The target is the ribosomal subunit interface protein of the pseudomallei group.

Target sequence: MKLPLEISIQGMPRSAALEEAIARHAAKLERYCAEIIRCRVSVILDDKHKHQGKPFDVHVDVTIPGREIVSNRESDEDVYVALRDAFGNAERMLDDAASKRRDQTRRSA

Starting nanobody, numbered sequentially along its chain: QVQLVESGGGLVQAGGSLRLSCAASGFTAKILDMNWFRRAPGKEREFVAAIYASDDDTFYTDSVQGRFTISRDHAKNTVSLQMNSLRPEDTAVYYCAANTYKRAKFDTYWGQGTRVTVSA

A model of the two together, with the target as the first chain:
Amino acid sequence: MKLPLEISIQGMPRSAALEEAIARHAAKLERYCAEIIRCRVSVILDDKHKHQGKPFDVHVDVTIPGREIVSNRESDEDVYVALRDAFGNAERMLDDAASKRRDQTRRSA
Amino acid sequence: QVQLVESGGGLVQAGGSLRLSCAASGFTAKILDMNWFRRAPGKEREFVAAIYASDDDTFYTDSVQGRFTISRDHAKNTVSLQMNSLRPEDTAVYYCAANTYKRAKFDTYWGQGTRVTVSA
């Protein structure tokens, strides 16, 4: 990534395990796109403002040339489930963006 | 009563192996992850490895990737760290930690640590 990974954690203490999991998932995004400019990750624990049983909210925002990929996921009791799901969706969206660029390049050629 | 008890530390020559174990007991909250950290003399505690309870996925700090393996025994509620190809830089007190969630409360629990010394 061209810019440092940005991590925001709200409503819960920071933990090394959580931050390391975020960093490792973010590093895996580069497998799908070599041109990532910025990645911002927000983790929010907010039991008062969510549907019962889904207090964890993970937001992944990835900036690539010409586009911004945004993936959000919620989890009932396990923040790491929301984290994996948010990054898994972001990976699929990056892969889709790469496929569309290849298709447009073929049409233009 | 919540307890994390590490064992398996000791003195080993460089290139050798050790297996650390951490027994977890007394937990009523859901354990989300179990971890190993280490503190070398004069340094801050640093992350080594994690295993996630939901799927047994693992993460490692770069300096131990490929040499250390974290694993769980679900029946005994223990986590282990197999440490191979040890280097003098791996000398530290190794700590087991668990992160839990119950009723809007996220908590971290720590063991007392086990000493690992790797001689040249």

Nothing here is measured in the laboratory: the structures are computed, and each effect is judged from the predicted interface.

The first variant carries Y101→I in the binder's CDR3, where the tyrosine rests against target residues L45, P55, F56 and E77. Predicted affinity is much higher, and this becomes the working design. The isoleucine keeps L45, P55 and F56 but leaves E77. Elsewhere, binder K30, L32 and D33 gain target D78, F56 and A17, respectively, while some framework packing and the salt bridge from binder D55 to target R84 disappear. A compact aliphatic side chain probably fits this nonpolar patch better and lets CDR1 settle closer.

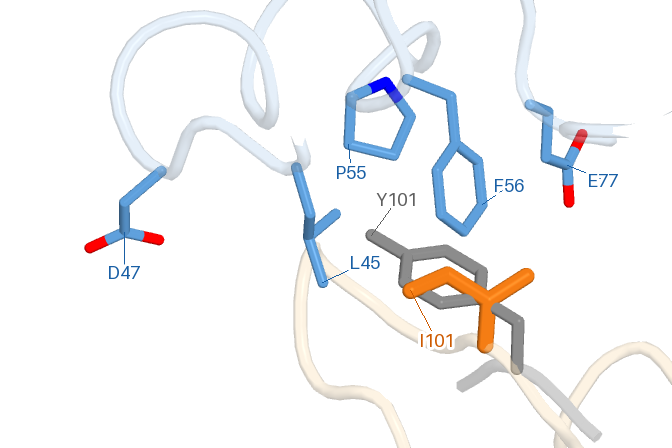
Y101→I beside target L45, P55, F56 and E77, with the old side chain gray, the new one orange and target residues blue. Dashes in these pictures mark polar contacts in a single prediction; the text goes by what most predictions agree on, which may be fewer bonds.

D33→N/Y52→W alters CDR1 and CDR2 together. Both original residues lie against target A17 and Y80; D33 hydrogen-bonds to Y80, while Y52 hydrogen-bonds to the A17 backbone and also touches target A21. The variant is predicted to bind far worse and cannot be placed reliably on the target. Either the lost charge or the larger ring could be responsible.

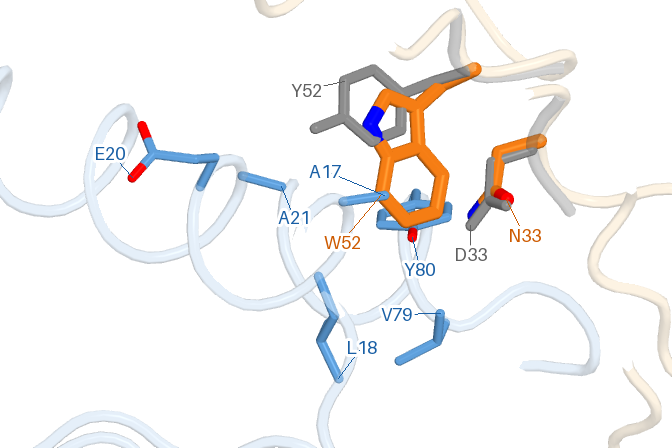
D33→N/Y52→W overlaid on the working design's pose, near target A17, E20, A21 and Y80.

D33→I changes only the aspartate, with its packing against target A17 and its hydrogen bond to target Y80. The predicted effect is strongly negative, and no dependable complex emerges. An isoleucine side chain cannot accept a hydrogen bond, which suggests that nonpolar contact is no substitute for the polar link to Y80.

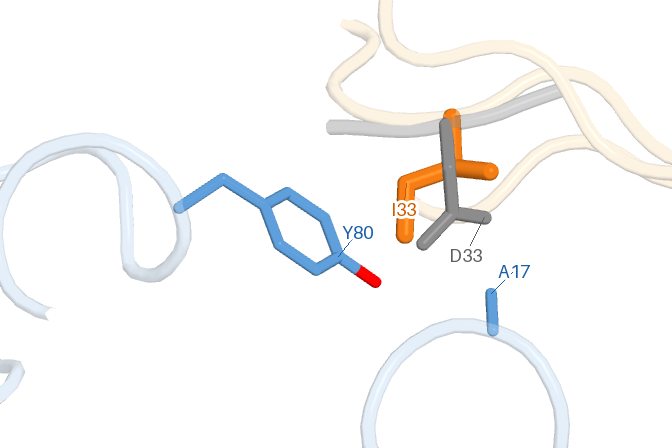
D33→I laid onto the working design's pose, with target A17 and Y80.

One residue earlier in CDR1, L32→K replaces a leucine that sits against target F56, D78 and Y80. Predicted affinity is far lower, and the binding mode is uncertain. Although lysine might pair with D78, holding a charge between the aromatic rings probably costs more than that pairing returns.

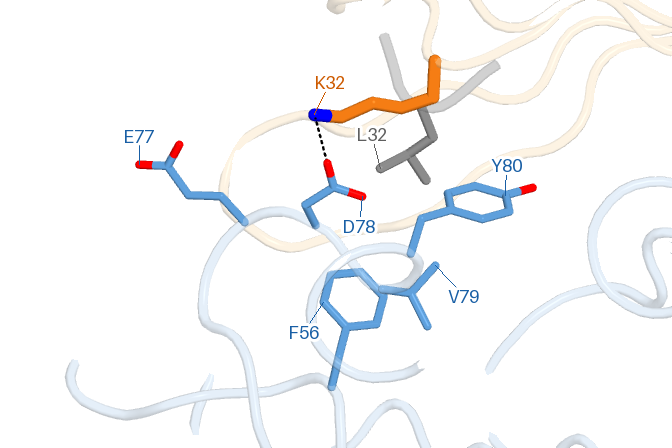
L32→K among target F56, D78 and Y80.

I101→F puts an aromatic ring where the binder's isoleucine meets target L45, P55 and F56. This variant is predicted to bind much worse, with no trustworthy placement. Since phenylalanine and tyrosine both trail isoleucine, the patch seems to select for size and shape as well as hydrophobicity.

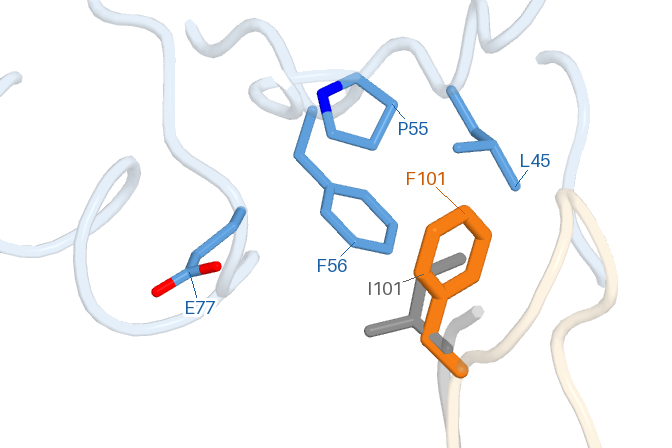
I101→F beside target L45, P55, F56 and E77.

Further along CDR3, A104→F/F106→I changes an alanine touching target D47 and a phenylalanine lying on target M12 and P13. The pair has a large negative predicted effect and leaves the complex poorly defined. A ring at 104 may crowd the target loop, or isoleucine may cover the methionine and proline less well than a flat ring does; the two effects cannot be separated.

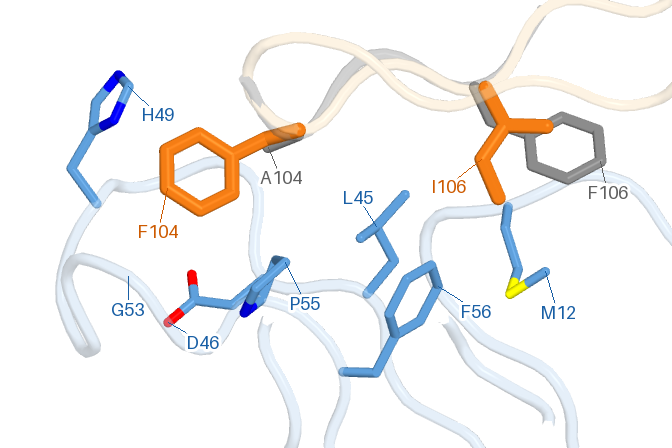
A104→F/F106→I with target M12, L45, D46, P55 and F56.

In CDR2, S54→V replaces a serine that only grazes target D78, Y80 and V81. Predicted affinity is higher, so V54 joins I101 in the working design. The valine is just as loosely engaged with those residues, but binder F59 now reaches target A16, and binder F106 reaches target L45. A small nonpolar group may suit the surroundings of Y80 and V81, though the local contacts do not explain the gain.

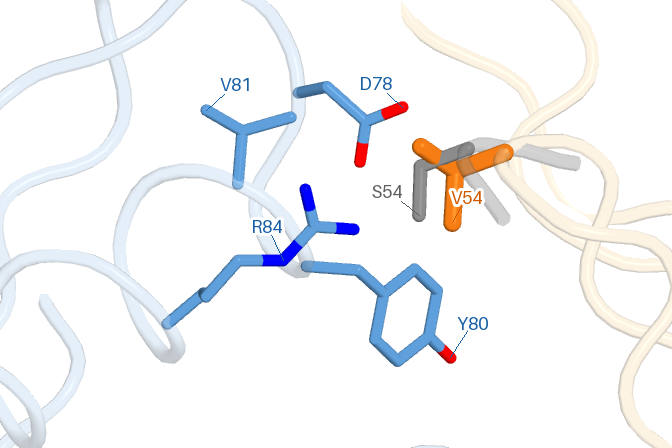
S54→V near target D78, Y80, V81 and R84.

D33→A removes the binder carboxylate that rests on target Y80 and hydrogen-bonds to it. The variant is predicted to bind far worse. The nanobody adopts a different orientation, in which the alanine has no persistent target partner, so the aspartate probably helps to fix how the binder sits.

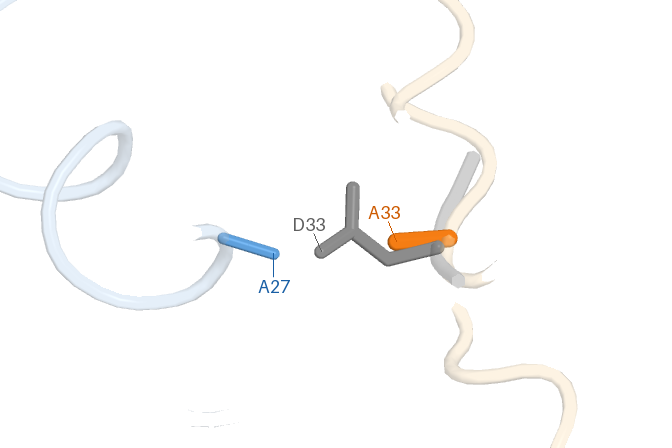
D33→A near target A27, with the working design laid onto the variant's pose.

K30→N/A104→R changes a CDR1 lysine lying against target E77 and D78, along with the CDR3 alanine, which now touches target D47 and P55. Predicted affinity is much lower. N30 merely brushes E77, while R104 keeps P55 and hydrogen-bonds to the backbone of target D46 and G53. The binder's framework and V54 gain packing, but its L32, F59 and I101 lose target F56, A16 and P55, respectively. Removing a positive charge from an acidic patch, or shifting the binder to accommodate arginine, could each outweigh the new bonds.

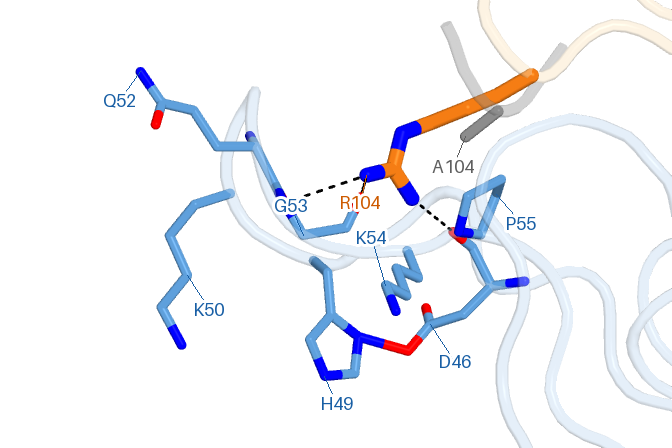
A104→R with target D46, H49, G53 and P55.

N99→T alters a CDR3 asparagine in only marginal contact with target S15. The predicted effect is sharply negative, and the nanobody has no convincing position on the target. So slight a contact does not account for this; the asparagine may instead support the shape of its own loop.

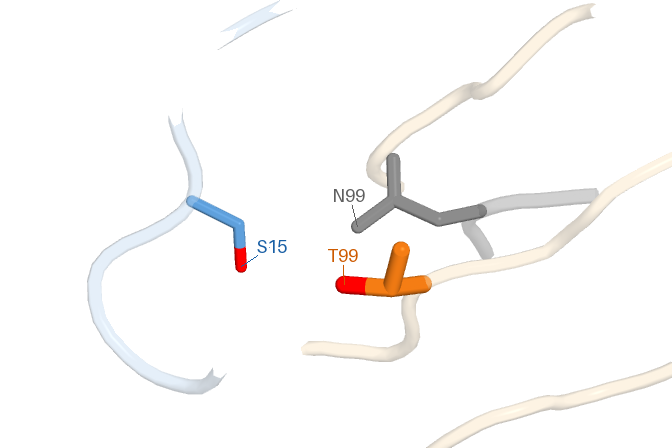
N99→T next to target S15.

A104→T modestly enlarges the binder residue facing target D47 and P55. Predicted affinity is essentially unchanged, and the working design keeps alanine. Threonine touches the same residues, so there appears to be room for a small branched side chain but no benefit from its hydroxyl.

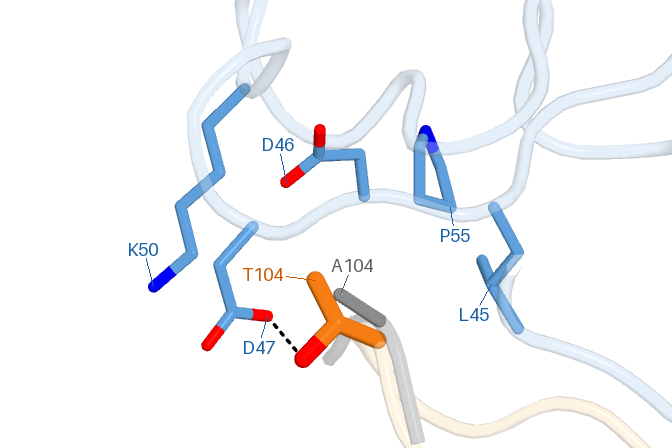
A104→T beside target L45, D47 and P55.

At the start of CDR2, A50→K replaces an alanine just within reach of target A17. The variant is predicted to bind much worse and yields no reliable complex. A long, charged side chain probably finds neither space nor an acidic partner at this spot on the target helix.

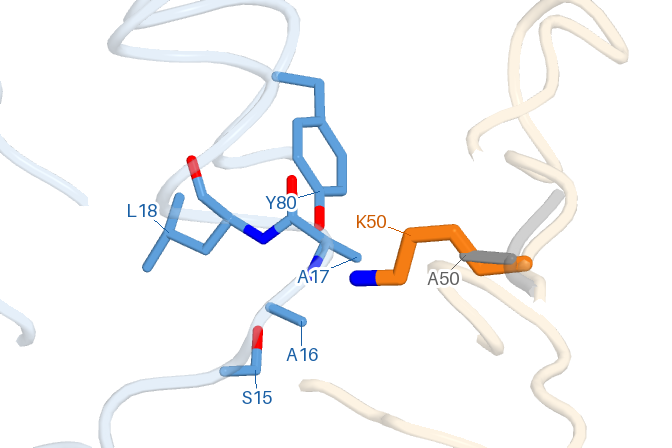
A50→K overlaid on the working design's pose, with target S15, A16, A17, L18 and Y80.

R103→N changes a CDR3 arginine that has no lasting contact with the target. Predicted affinity is far lower. The asparagine is equally unengaged, yet binder L32 loses target F56 and binder I101 loses target P55. Target R24 gains packing from binder D57 but loses its hydrogen bond to the backbone of binder T58. The effect is presumably indirect, through loop conformation or overall charge.

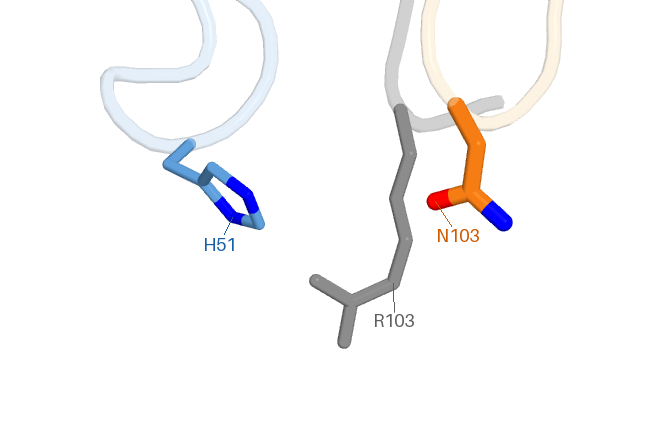
R103→N shown with target H51.

L32→Y/N99→K changes both the binder leucine, here resting on target F56 and D78, and the asparagine at the edge of target S15. Together they have a strongly negative predicted effect, with the binding geometry unresolved. Each adds bulk at a position that has already proved sensitive, so either could be the cause.

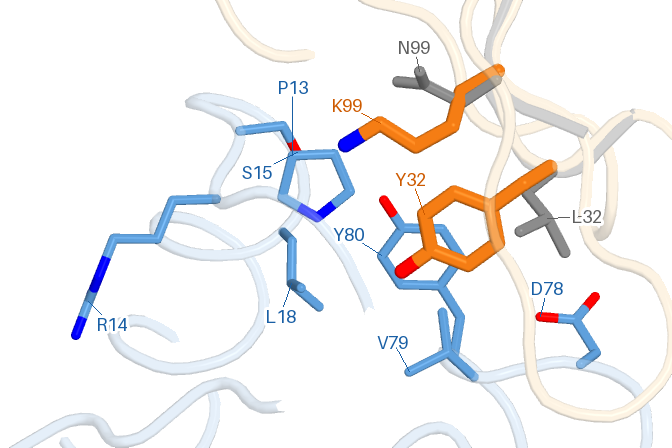
L32→Y/N99→K laid onto the working design's pose, near target P13, S15, D78 and Y80.

D33→N, now on its own, turns the binder carboxylate that hydrogen-bonds to target Y80 into an amide. Predicted affinity is much lower, and no credible arrangement of the two proteins emerges. Asparagine is nearly the same size and can still form hydrogen bonds, so the position seems to need aspartate's charge or its stronger acceptor character. This change alone could account for the earlier result with D33→N/Y52→W.

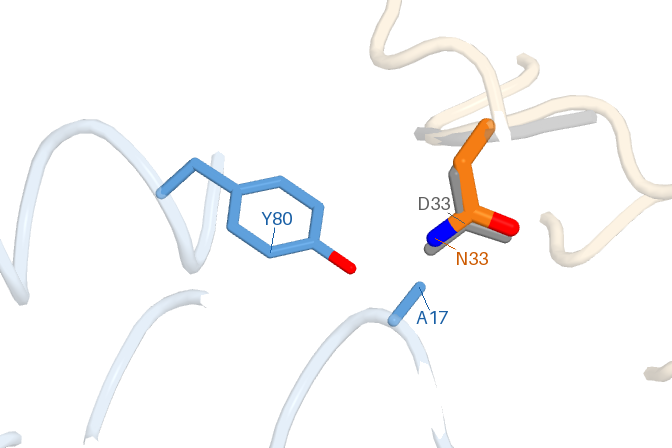
D33→N superimposed on the working design's pose, with target A17 and Y80.

Y52→I/A104→G shrinks two binder residues. The tyrosine contacts target A17, A21 and Y80 and hydrogen-bonds to the A17 backbone, while the alanine touches target D47 and P55. The variant is predicted to bind better, and both changes enter the working design. I52 retains only Y80, and G104 just skims target L45, D47 and P55. Binder A50 now meets target A17, binder F59 moves from target A16 to A21 and R24, and binder F106 leaves target L45. Less bulk may let CDR2 sit closer to the helix, although neither change can be credited separately.

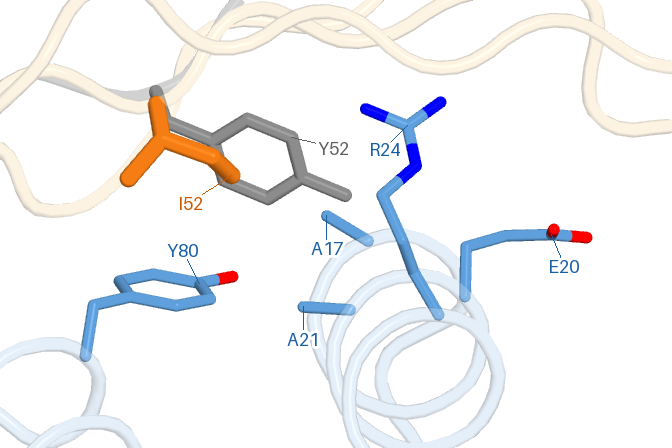
Y52→I with target A17, E20, A21, R24 and Y80.

L32→N places a polar side chain of similar size where the binder's leucine contacts target F56, D78 and Y80. The predicted effect is large and negative, so leucine stays. The asparagine holds only Y80, while binder K30 loses its packing on D78 and binder I101 loses target P55. As with lysine here, the likely problem is a polar group in a site that suits an aliphatic one.

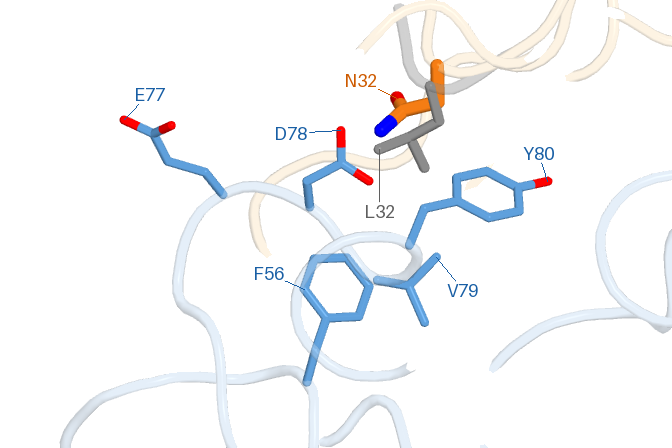
L32→N among target F56, D78 and Y80.

The best design overall carries Y52→I/S54→V/Y101→I/A104→G. Its interface is modelled with confidence, and its predicted affinity is far higher than that of the starting nanobody.

Final sequence: QVQLVESGGGLVQAGGSLRLSCAASGFTAKILDMNWFRRAPGKEREFVAAIIAVDDDTFYTDSVQGRFTISRDHAKNTVSLQMNSLRPEDTAVYYCAANTIKRGKFDTYWGQGTRVTVSA

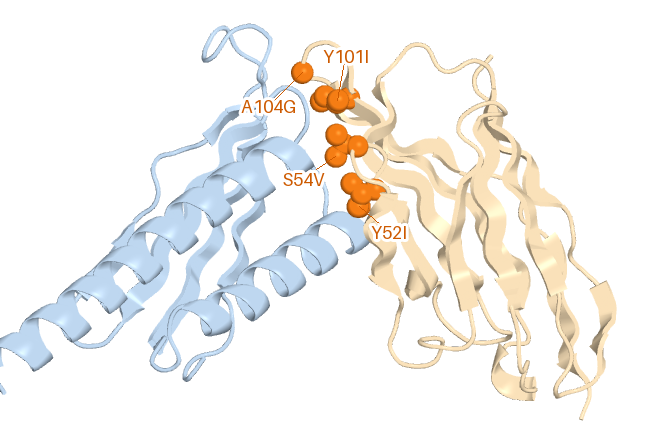
The whole final complex, with the target pale blue, the binder pale orange and side chains that differ from the start as orange spheres.

Against this target, the predictions favor compact aliphatic side chains on the nonpolar surfaces: binder I101 on target L45, P55 and F56, and binder L32 between target F56 and Y80. Beside them, they favor aspartate at binder position 33, hydrogen-bonded to Y80, with I52 against the same tyrosine and V54 on target V81. Binder aromatics lie further out, F106 on target M12 and P13, and F47 and F59 along the helix from target A16 to R24. The best design also forms salt bridges from binder K30 to target D78 and from binder D57 to target R24, though no variant tests either alone.

The predictions also favor keeping binder positions 50 and 104 small, with threonine tolerated at 104, and retaining N99 and R103 even though they scarcely meet the target. The changes to avoid in the binder are aromatic rings at 101, polar or charged side chains at 32, a long charged residue at 50, and replacement of D33, even by asparagine.